The binder covers a mixed surface on a bacterial nucleotidyltransferase domain-containing protein: a helix with exposed leucines, a group of acidic side chains, and a proline-bearing loop that leads into an aromatic patch.

Target sequence: MKLKTFHLSNNRKDDVTKSISFVLQARPEIAFAYVFGSFTDDLPIHDVDVGVYLSDARKSPALLYALDLSDNLSRQVHIPVEVTVLNGAPSSFLYHVIKGRLLFIRDEEVYTQVVEDTVRRYLDIRPILRRSTKEAFAS

Starting binder, a 70-residue minibinder: MEAVEVLEERLREIYAGDVSPDALEEHYSFFRRNGLEEFVELARKLAAADDEEGAEVYKEAMKLAKRALR

Predicted starting complex, target first:
Amino acid sequence: MKLKTFHLSNNRKDDVTKSISFVLQARPEIAFAYVFGSFTDDLPIHDVDVGVYLSDARKSPALLYALDLSDNLSRQVHIPVEVTVLNGAPSSFLYHVIKGRLLFIRDEEVYTQVVEDTVRRYLDIRPILRRSTKEAFAS
Amino acid sequence: MEAVEVLEERLREIYAGDVSPDALEEHYSFFRRNGLEEFVELARKLAAADDEEGAEVYKEAMKLAKRALR
């Protein structure tokens, strides 16, 4: 899909979000899901970014799963949807995703653990800032 | 097909930033050897990106990878 831009009203964004959530909730392997990126901002978009976390990603290749789901959702909402399987994604990417909009949670234990791990690891990336602040104030 | 199957894993390693210069060059060599040369430039951008830019480059790379599966 080349560079087509979509301008969506808030009502249309709500409808798209509900449609995506409805389709994803019919898939019992999805533990939780997010929309993220420019769709969650007041900016024109090229696509809708969707993150899904699978209860057991070992059953199928993540990229194939993401492709099939992307095609399905795109047909449902008539806007390009780009699905990313979140299992094993880098903490900085996961942090970017969870700043978006939660669609639903099926497995709260998995969700809580993923979010806690993501935030913890993201904070490890920033230990220099914390250390510098402590050192500045210690004297 | 097998090369495409490990593509996501290699890109995620590069994005995470725990890759030595030698390992990074091996990723680029792997992409070239396997007809995935267009991912070399994306991988370079990903290795150099900050958190916000990295997420956008990674999304672009995954979009391209899905096209390659088609």

All structures and binding outcomes here are computed, and none is measured. The binder engages mainly through its first and fourth helices. Each variant is built on and compared with the template, the best design so far, and substituted residues always belong to the binder.

With histidine in place of Met1, the variant ranks level with the template for predicted binding. Neither residue makes lasting contact with the target from this chain end, and the template stays.

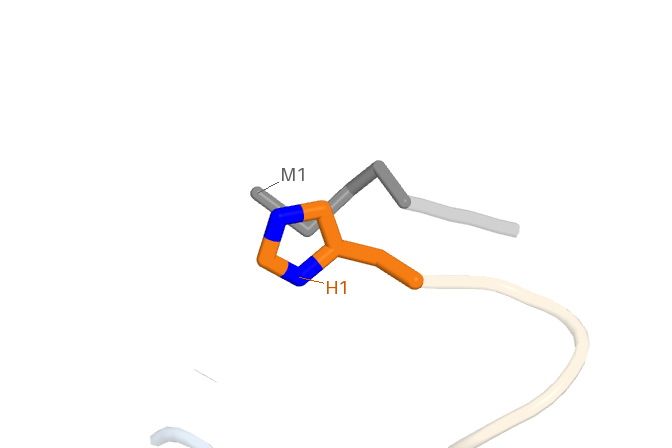
Histidine in place of Met1, with no target residue near enough to draw; close-ups show old side chains in gray, new ones in orange and target residues in blue. The close-ups each come from a single predicted structure, whose polar contacts are dashed; the text goes by what most predictions agree on, which may be fewer bonds.

The variant with isoleucine in place of Lys66 is predicted to be a far weaker binder, with no reliable placement on the target. Lys66, in the fourth helix, lies against the target's Ala66 and Leu67, forms a salt bridge with Glu82 and hydrogen-bonds to the Val83 backbone. Isoleucine can make neither polar interaction, which probably explains the loss.

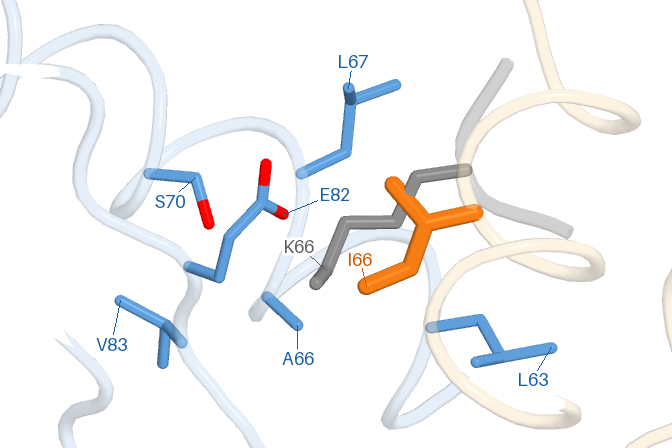
Isoleucine in place of Lys66, with target Leu63, Ala66, Leu67, Ser70, Glu82 and Val83.

Aspartate in place of Ala65, with lysine in place of Arg67, shows sharply reduced predicted binding and an uncertain pose. Ala65 rests on the target's Leu63, while Arg67 only grazes the target's Met1. A carboxylate against leucine is the likelier cause, though the pair is not separated.

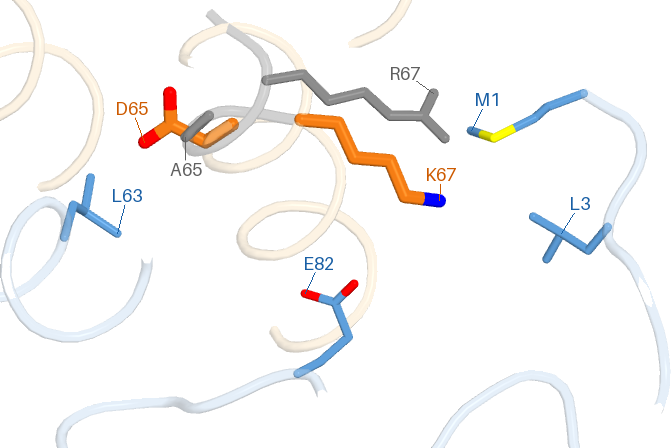
Aspartate in place of Ala65 and lysine in place of Arg67, with target Met1, Leu3, Leu63 and Glu82.

A variant combining asparagine in place of Ala55, tryptophan in place of Tyr58 and lysine in place of Arg67 ranks below the template for predicted binding. Asn55 adds hydrogen bonds to the target's Ser92 and Phe93 backbone but gives up alanine's contact with His96. Trp58 reaches the target's Pro90 as well as Phe93, and Lys67 has no lasting contact. The binder's Tyr15 loses Phe93, so the additions may disturb the existing fit.

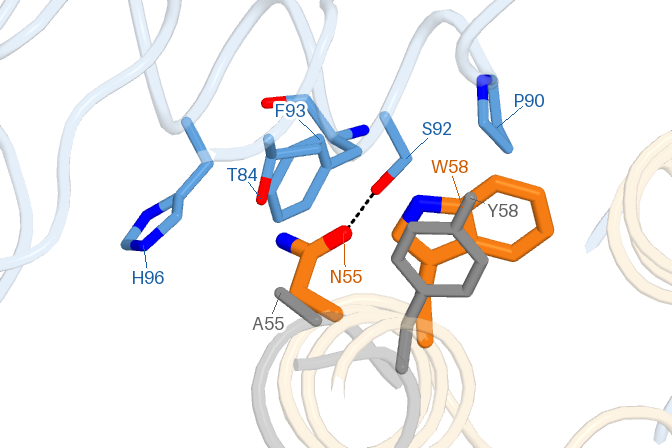
Asparagine in place of Ala55 and tryptophan in place of Tyr58, with target Pro90, Ser92, Phe93 and His96.

Set against the template, the variant with valine in place of Leu69 is predicted to be an equivalent binder. Near the end of the fourth helix, the shorter side chain keeps the target's Leu63 and Leu64 but loses Leu67, a contact that appears dispensable. The template is unchanged.

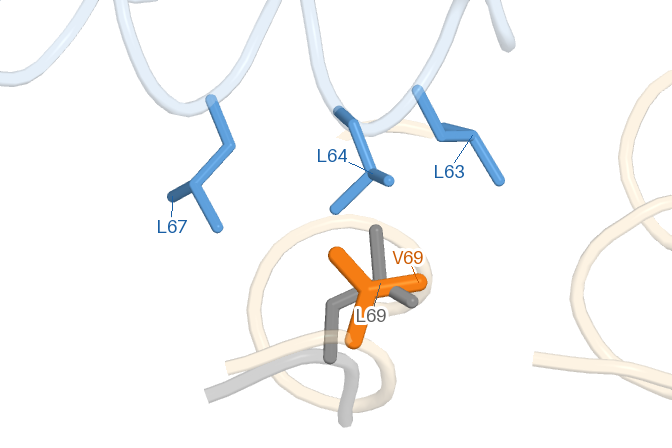
Valine in place of Leu69, with target Leu63, Leu64 and Leu67.

Aspartate in place of Glu5, with asparagine in place of Arg12, shows improved predicted binding. In this first helix, position 5 makes no lasting contact either way. Arg12 hydrogen-bonds to the target backbone at Val85 and Asn87 and lies along Gly88 to Pro90, whereas Asn12 bonds to the Gly88 backbone and touches Pro90. The binder's Tyr15 gains the target's Ser92, and Tyr58 gains Pro90. A compact polar residue may let the loop settle better, though neither substitution is isolated. Both enter the template.

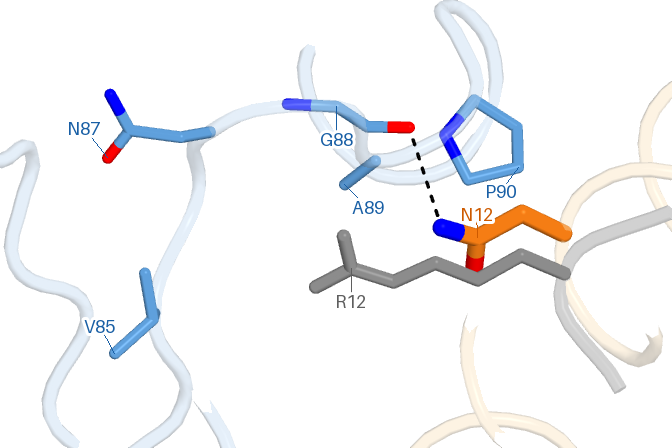
Asparagine in place of Arg12, with the target's Val85 and Asn87 to Pro90.

With methionine in place of Asn12 and tyrosines in place of Glu52 and Glu56, the variant ranks far below the template for predicted binding. Met12 touches the target's Gly88 but loses the hydrogen bond and Pro90, while the tyrosines find almost nothing to hold. The pose shifts, and the binder's Tyr15 and Lys59 lose the target's Phe93 and Phe36, respectively. Any of the substitutions could contribute.

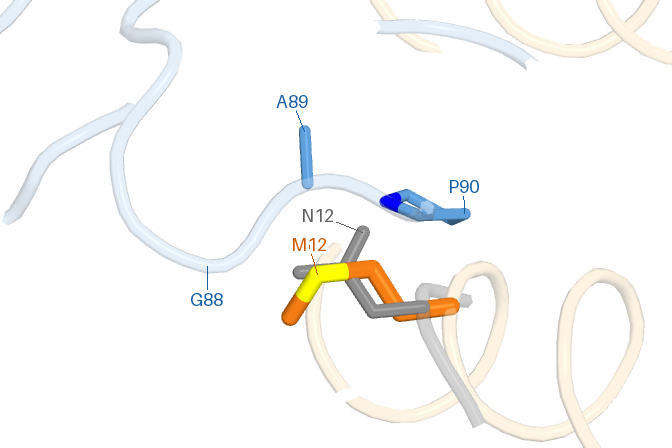
Methionine in place of Asn12, with target Gly88, Ala89 and Pro90.

The variant with proline in place of Ala55 is predicted to be a stronger binder. In the current template, alanine touches only the target's His96, and proline reaches Phe93 too. Its nonpolar ring plausibly suits these aromatic faces, and the start of a helix, as here, accommodates proline well. Pro55 is carried forward.

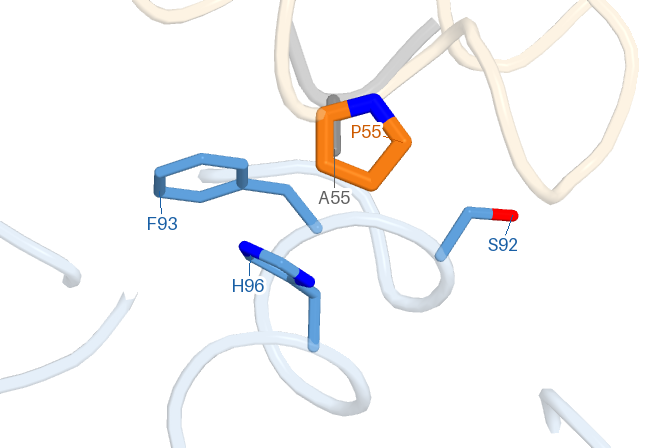
Proline in place of Ala55, with target Ser92, Phe93 and His96.

Asparagine in place of Glu8, histidine in place of Pro55 and glutamine in place of Glu56 together show reduced predicted binding. Asn8 touches the target's Leu63 but lacks glutamate's hydrogen bond to its backbone, and the binder's Lys66 loses that leucine. His55 keeps the target's Phe93 and His96, even hydrogen-bonding to the latter, while Gln56 has no lasting contact. The contacts identify no single cause.

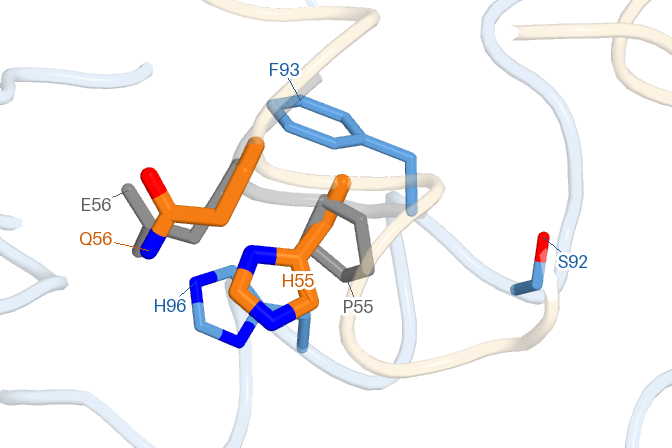
Histidine in place of Pro55 and glutamine in place of Glu56, with target Ser92, Phe93 and His96.

With phenylalanine in place of Tyr15 and arginine in place of Lys66, the variant ranks lower than the template for predicted binding. Phe15 keeps the target's Pro90 but loses Ser92 and Phe93. Arg66 preserves lysine's salt bridge and backbone hydrogen bond but loses the target's Leu63. Both substitutions are conservative, yet together they seem to loosen the packing.

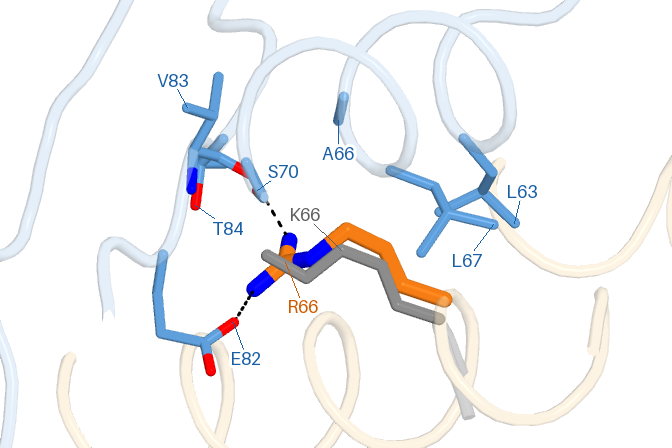
Arginine in place of Lys66, with target Leu63, Ala66, Leu67, Glu82 and Val83.

The variant with leucine in place of Asn12, tryptophan in place of Tyr15 and isoleucine in place of Tyr58 is predicted to be a much weaker binder, without a dependable pose. All three original residues meet the target's Pro90, and both tyrosines meet Phe93. Removing asparagine's hydrogen bond while reshaping both aromatic contacts probably spoils the fit.

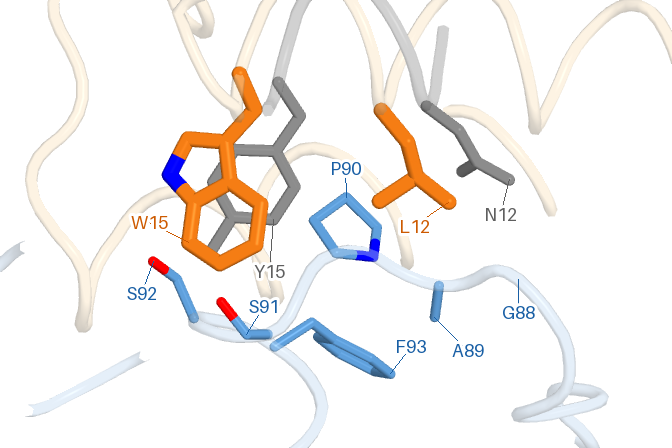
Tryptophan in place of Tyr15 and leucine in place of Asn12, overlaid on the template's pose, with target Gly88 to Phe93.

Phenylalanine in place of Tyr58, with glutamate in place of Lys63, shows greatly reduced predicted binding and cannot be placed reliably. Lys63 pairs with the target's Asp47 and lies against Glu82, so glutamate would face like charges. Repulsion is a plausible cause, although losing the Tyr58 hydroxyl may also matter.

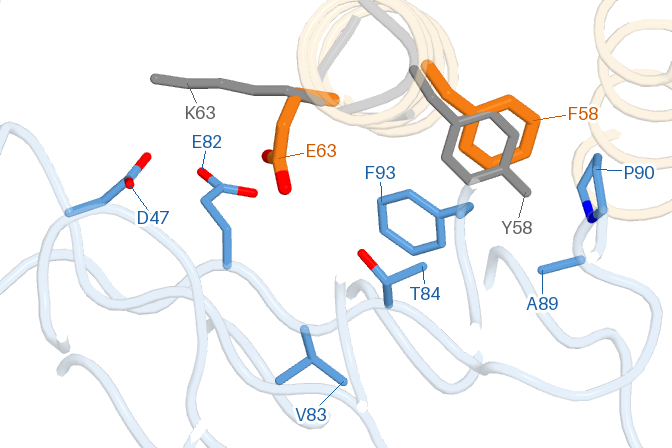
Phenylalanine in place of Tyr58 and glutamate in place of Lys63, overlaid on the template's pose, with target Asp47, Glu82, Pro90 and Phe93.

A variant with serine in place of Asn12, leucine in place of Val40 and arginine in place of Lys66 ranks far beneath the template for predicted binding. Ser12 keeps the target's Pro90 but misses the Gly88 hydrogen bond, and Arg66 again loses Leu63. Position 40, in the third helix, stays off the interface. The binder's Lys59 also loses the target's Phe36 and Phe93, suggesting a wider disturbance that cannot be assigned to one substitution.

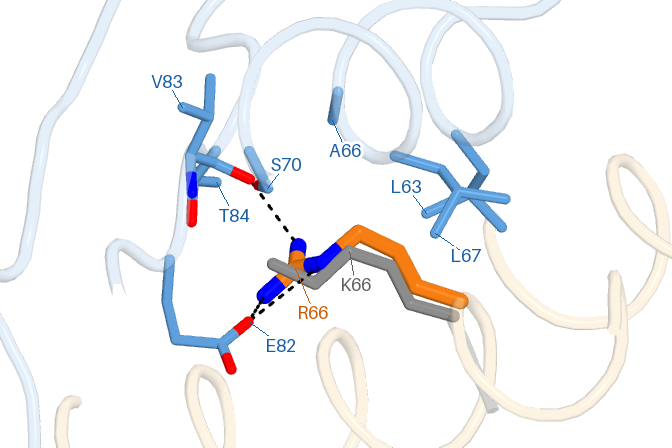
Arginine in place of Lys66, with target Leu63, Ala66, Leu67, Ser70 and Glu82 to Thr84.

The variant with isoleucine in place of Glu8, methionine in place of Lys59 and asparagine in place of Leu69 is predicted to bind more strongly than the template. Ile8 trades a backbone hydrogen bond for nonpolar contact with the target's Leu63. Met59 keeps the target's Phe36 and Phe93 while giving up the Asp49 salt bridge, and Asn69 retains only Leu64. The binder's Val4 and Asp5 now reach the target's Pro61, with Val4 also meeting Leu63. Better nonpolar coverage may explain the gain, and all three substitutions enter the template.

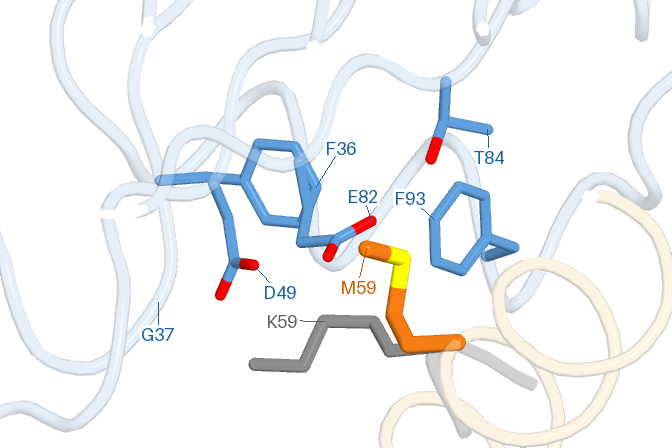
Methionine in place of Lys59, with target Phe36, Asp49, Glu82, Thr84 and Phe93.

Histidine in place of Met1, tyrosine in place of His27 and proline in place of Ala49 together show much reduced predicted binding. None of these positions holds the target before or after, yet the binder's Val4 and Asp5 lose Pro61, and Lys66 loses Leu63. Direct contacts do not explain this. Since His1 was neutral earlier, an indirect effect from the second helix or the loop at position 49 seems likelier.

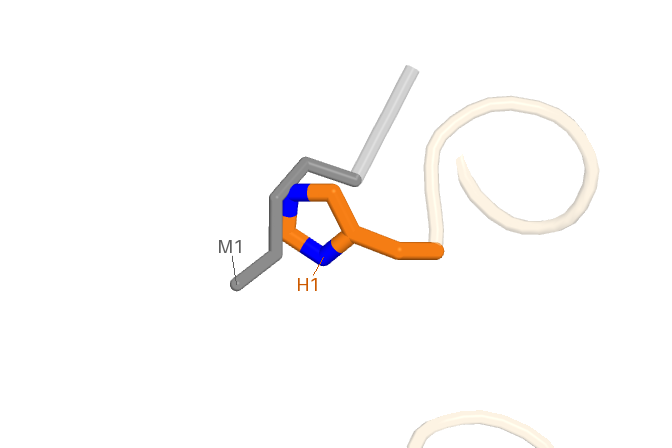
Histidine in place of Met1, with the template overlaid on the variant's pose and no target residue near enough to draw.

With lysine back in place of Met59, the variant ranks below the template for predicted binding. Lysine restores the salt bridge to the target's Asp49 and still touches Phe36 and Phe93, while the binder's Lys66 loses Leu63. This reversal isolates a predicted benefit from methionine, perhaps because the salt bridge does not repay the cost of partly burying a charge beside aromatic rings.

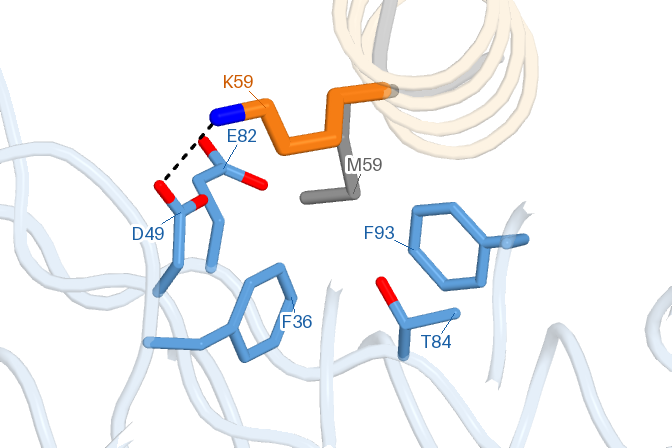
Lysine in place of Met59, with target Phe36, Asp49, Glu82, Thr84 and Phe93.

The variant with tyrosine in place of Glu56 and lysine in place of Met59 is predicted to be a weaker binder. Lys59 pairs with the target's Asp49 but here loses both phenylalanines. Tyr56 only brushes the target's His96, apparently too little to compensate.

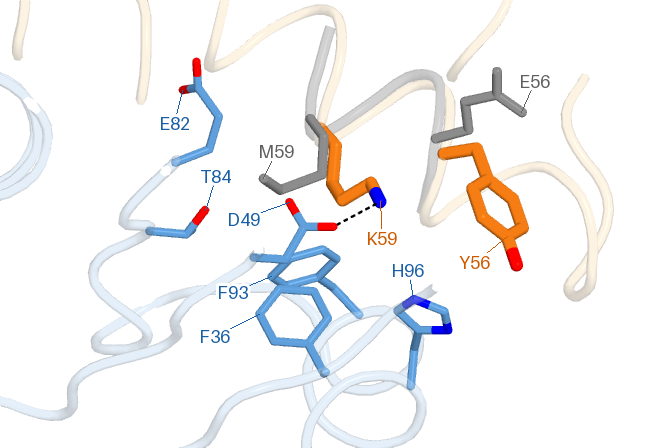
Lysine in place of Met59 and tyrosine in place of Glu56, with target Phe36, Asp49, Phe93 and His96.

The best design is therefore the template carrying Asp5, Ile8, Asn12, Pro55, Met59 and Asn69. It has a confidently modelled interface and ranks far above the start for predicted binding.

Final binder: MEAVDVLIERLNEIYAGDVSPDALEEHYSFFRRNGLEEFVELARKLAAADDEEGPEVYMEAMKLAKRANR

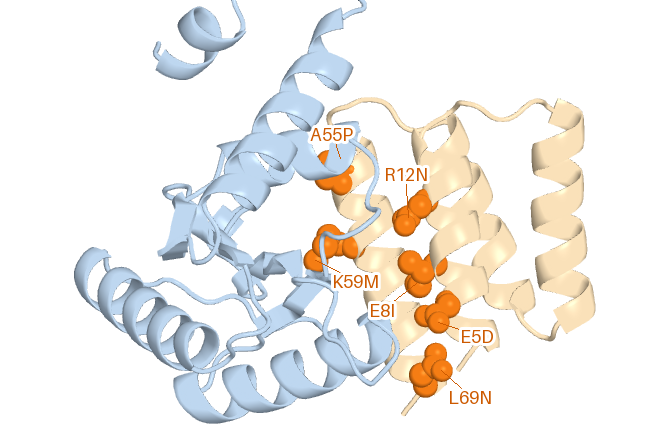
The final complex, with the target pale blue, the binder pale orange and side chains that differ from the start as orange spheres.

The predictions favor close nonpolar coverage of the target's Phe36, Pro90, Phe93 and His96. Proline at binder position 55 and methionine at 59 have the clearest support, alongside the retained Tyr15 and Tyr58. Next to them, asparagine at 12 suits the target's Gly88 backbone, though it was only tested with other changes. The binder's nonpolar Val4, Ile8 and Ala65 cover the target's Leu63, while position 69 appears tolerant.

The predictions also favor keeping positive charges at selected sites: binder Lys66 for the target's Glu82 and Val83 backbone, Lys63 for Asp47, and the unvaried Arg70 for Asp71. They argue against isoleucine at 66 and lysine at 59. Less certainly, since these came in combinations, they discourage acids at 63 or 65, arginine at 66, and replacing Asn12, Tyr15 or Tyr58. An added salt bridge or hydrogen bond does not guarantee better predicted binding, and positions away from the interface are not automatically safe to change.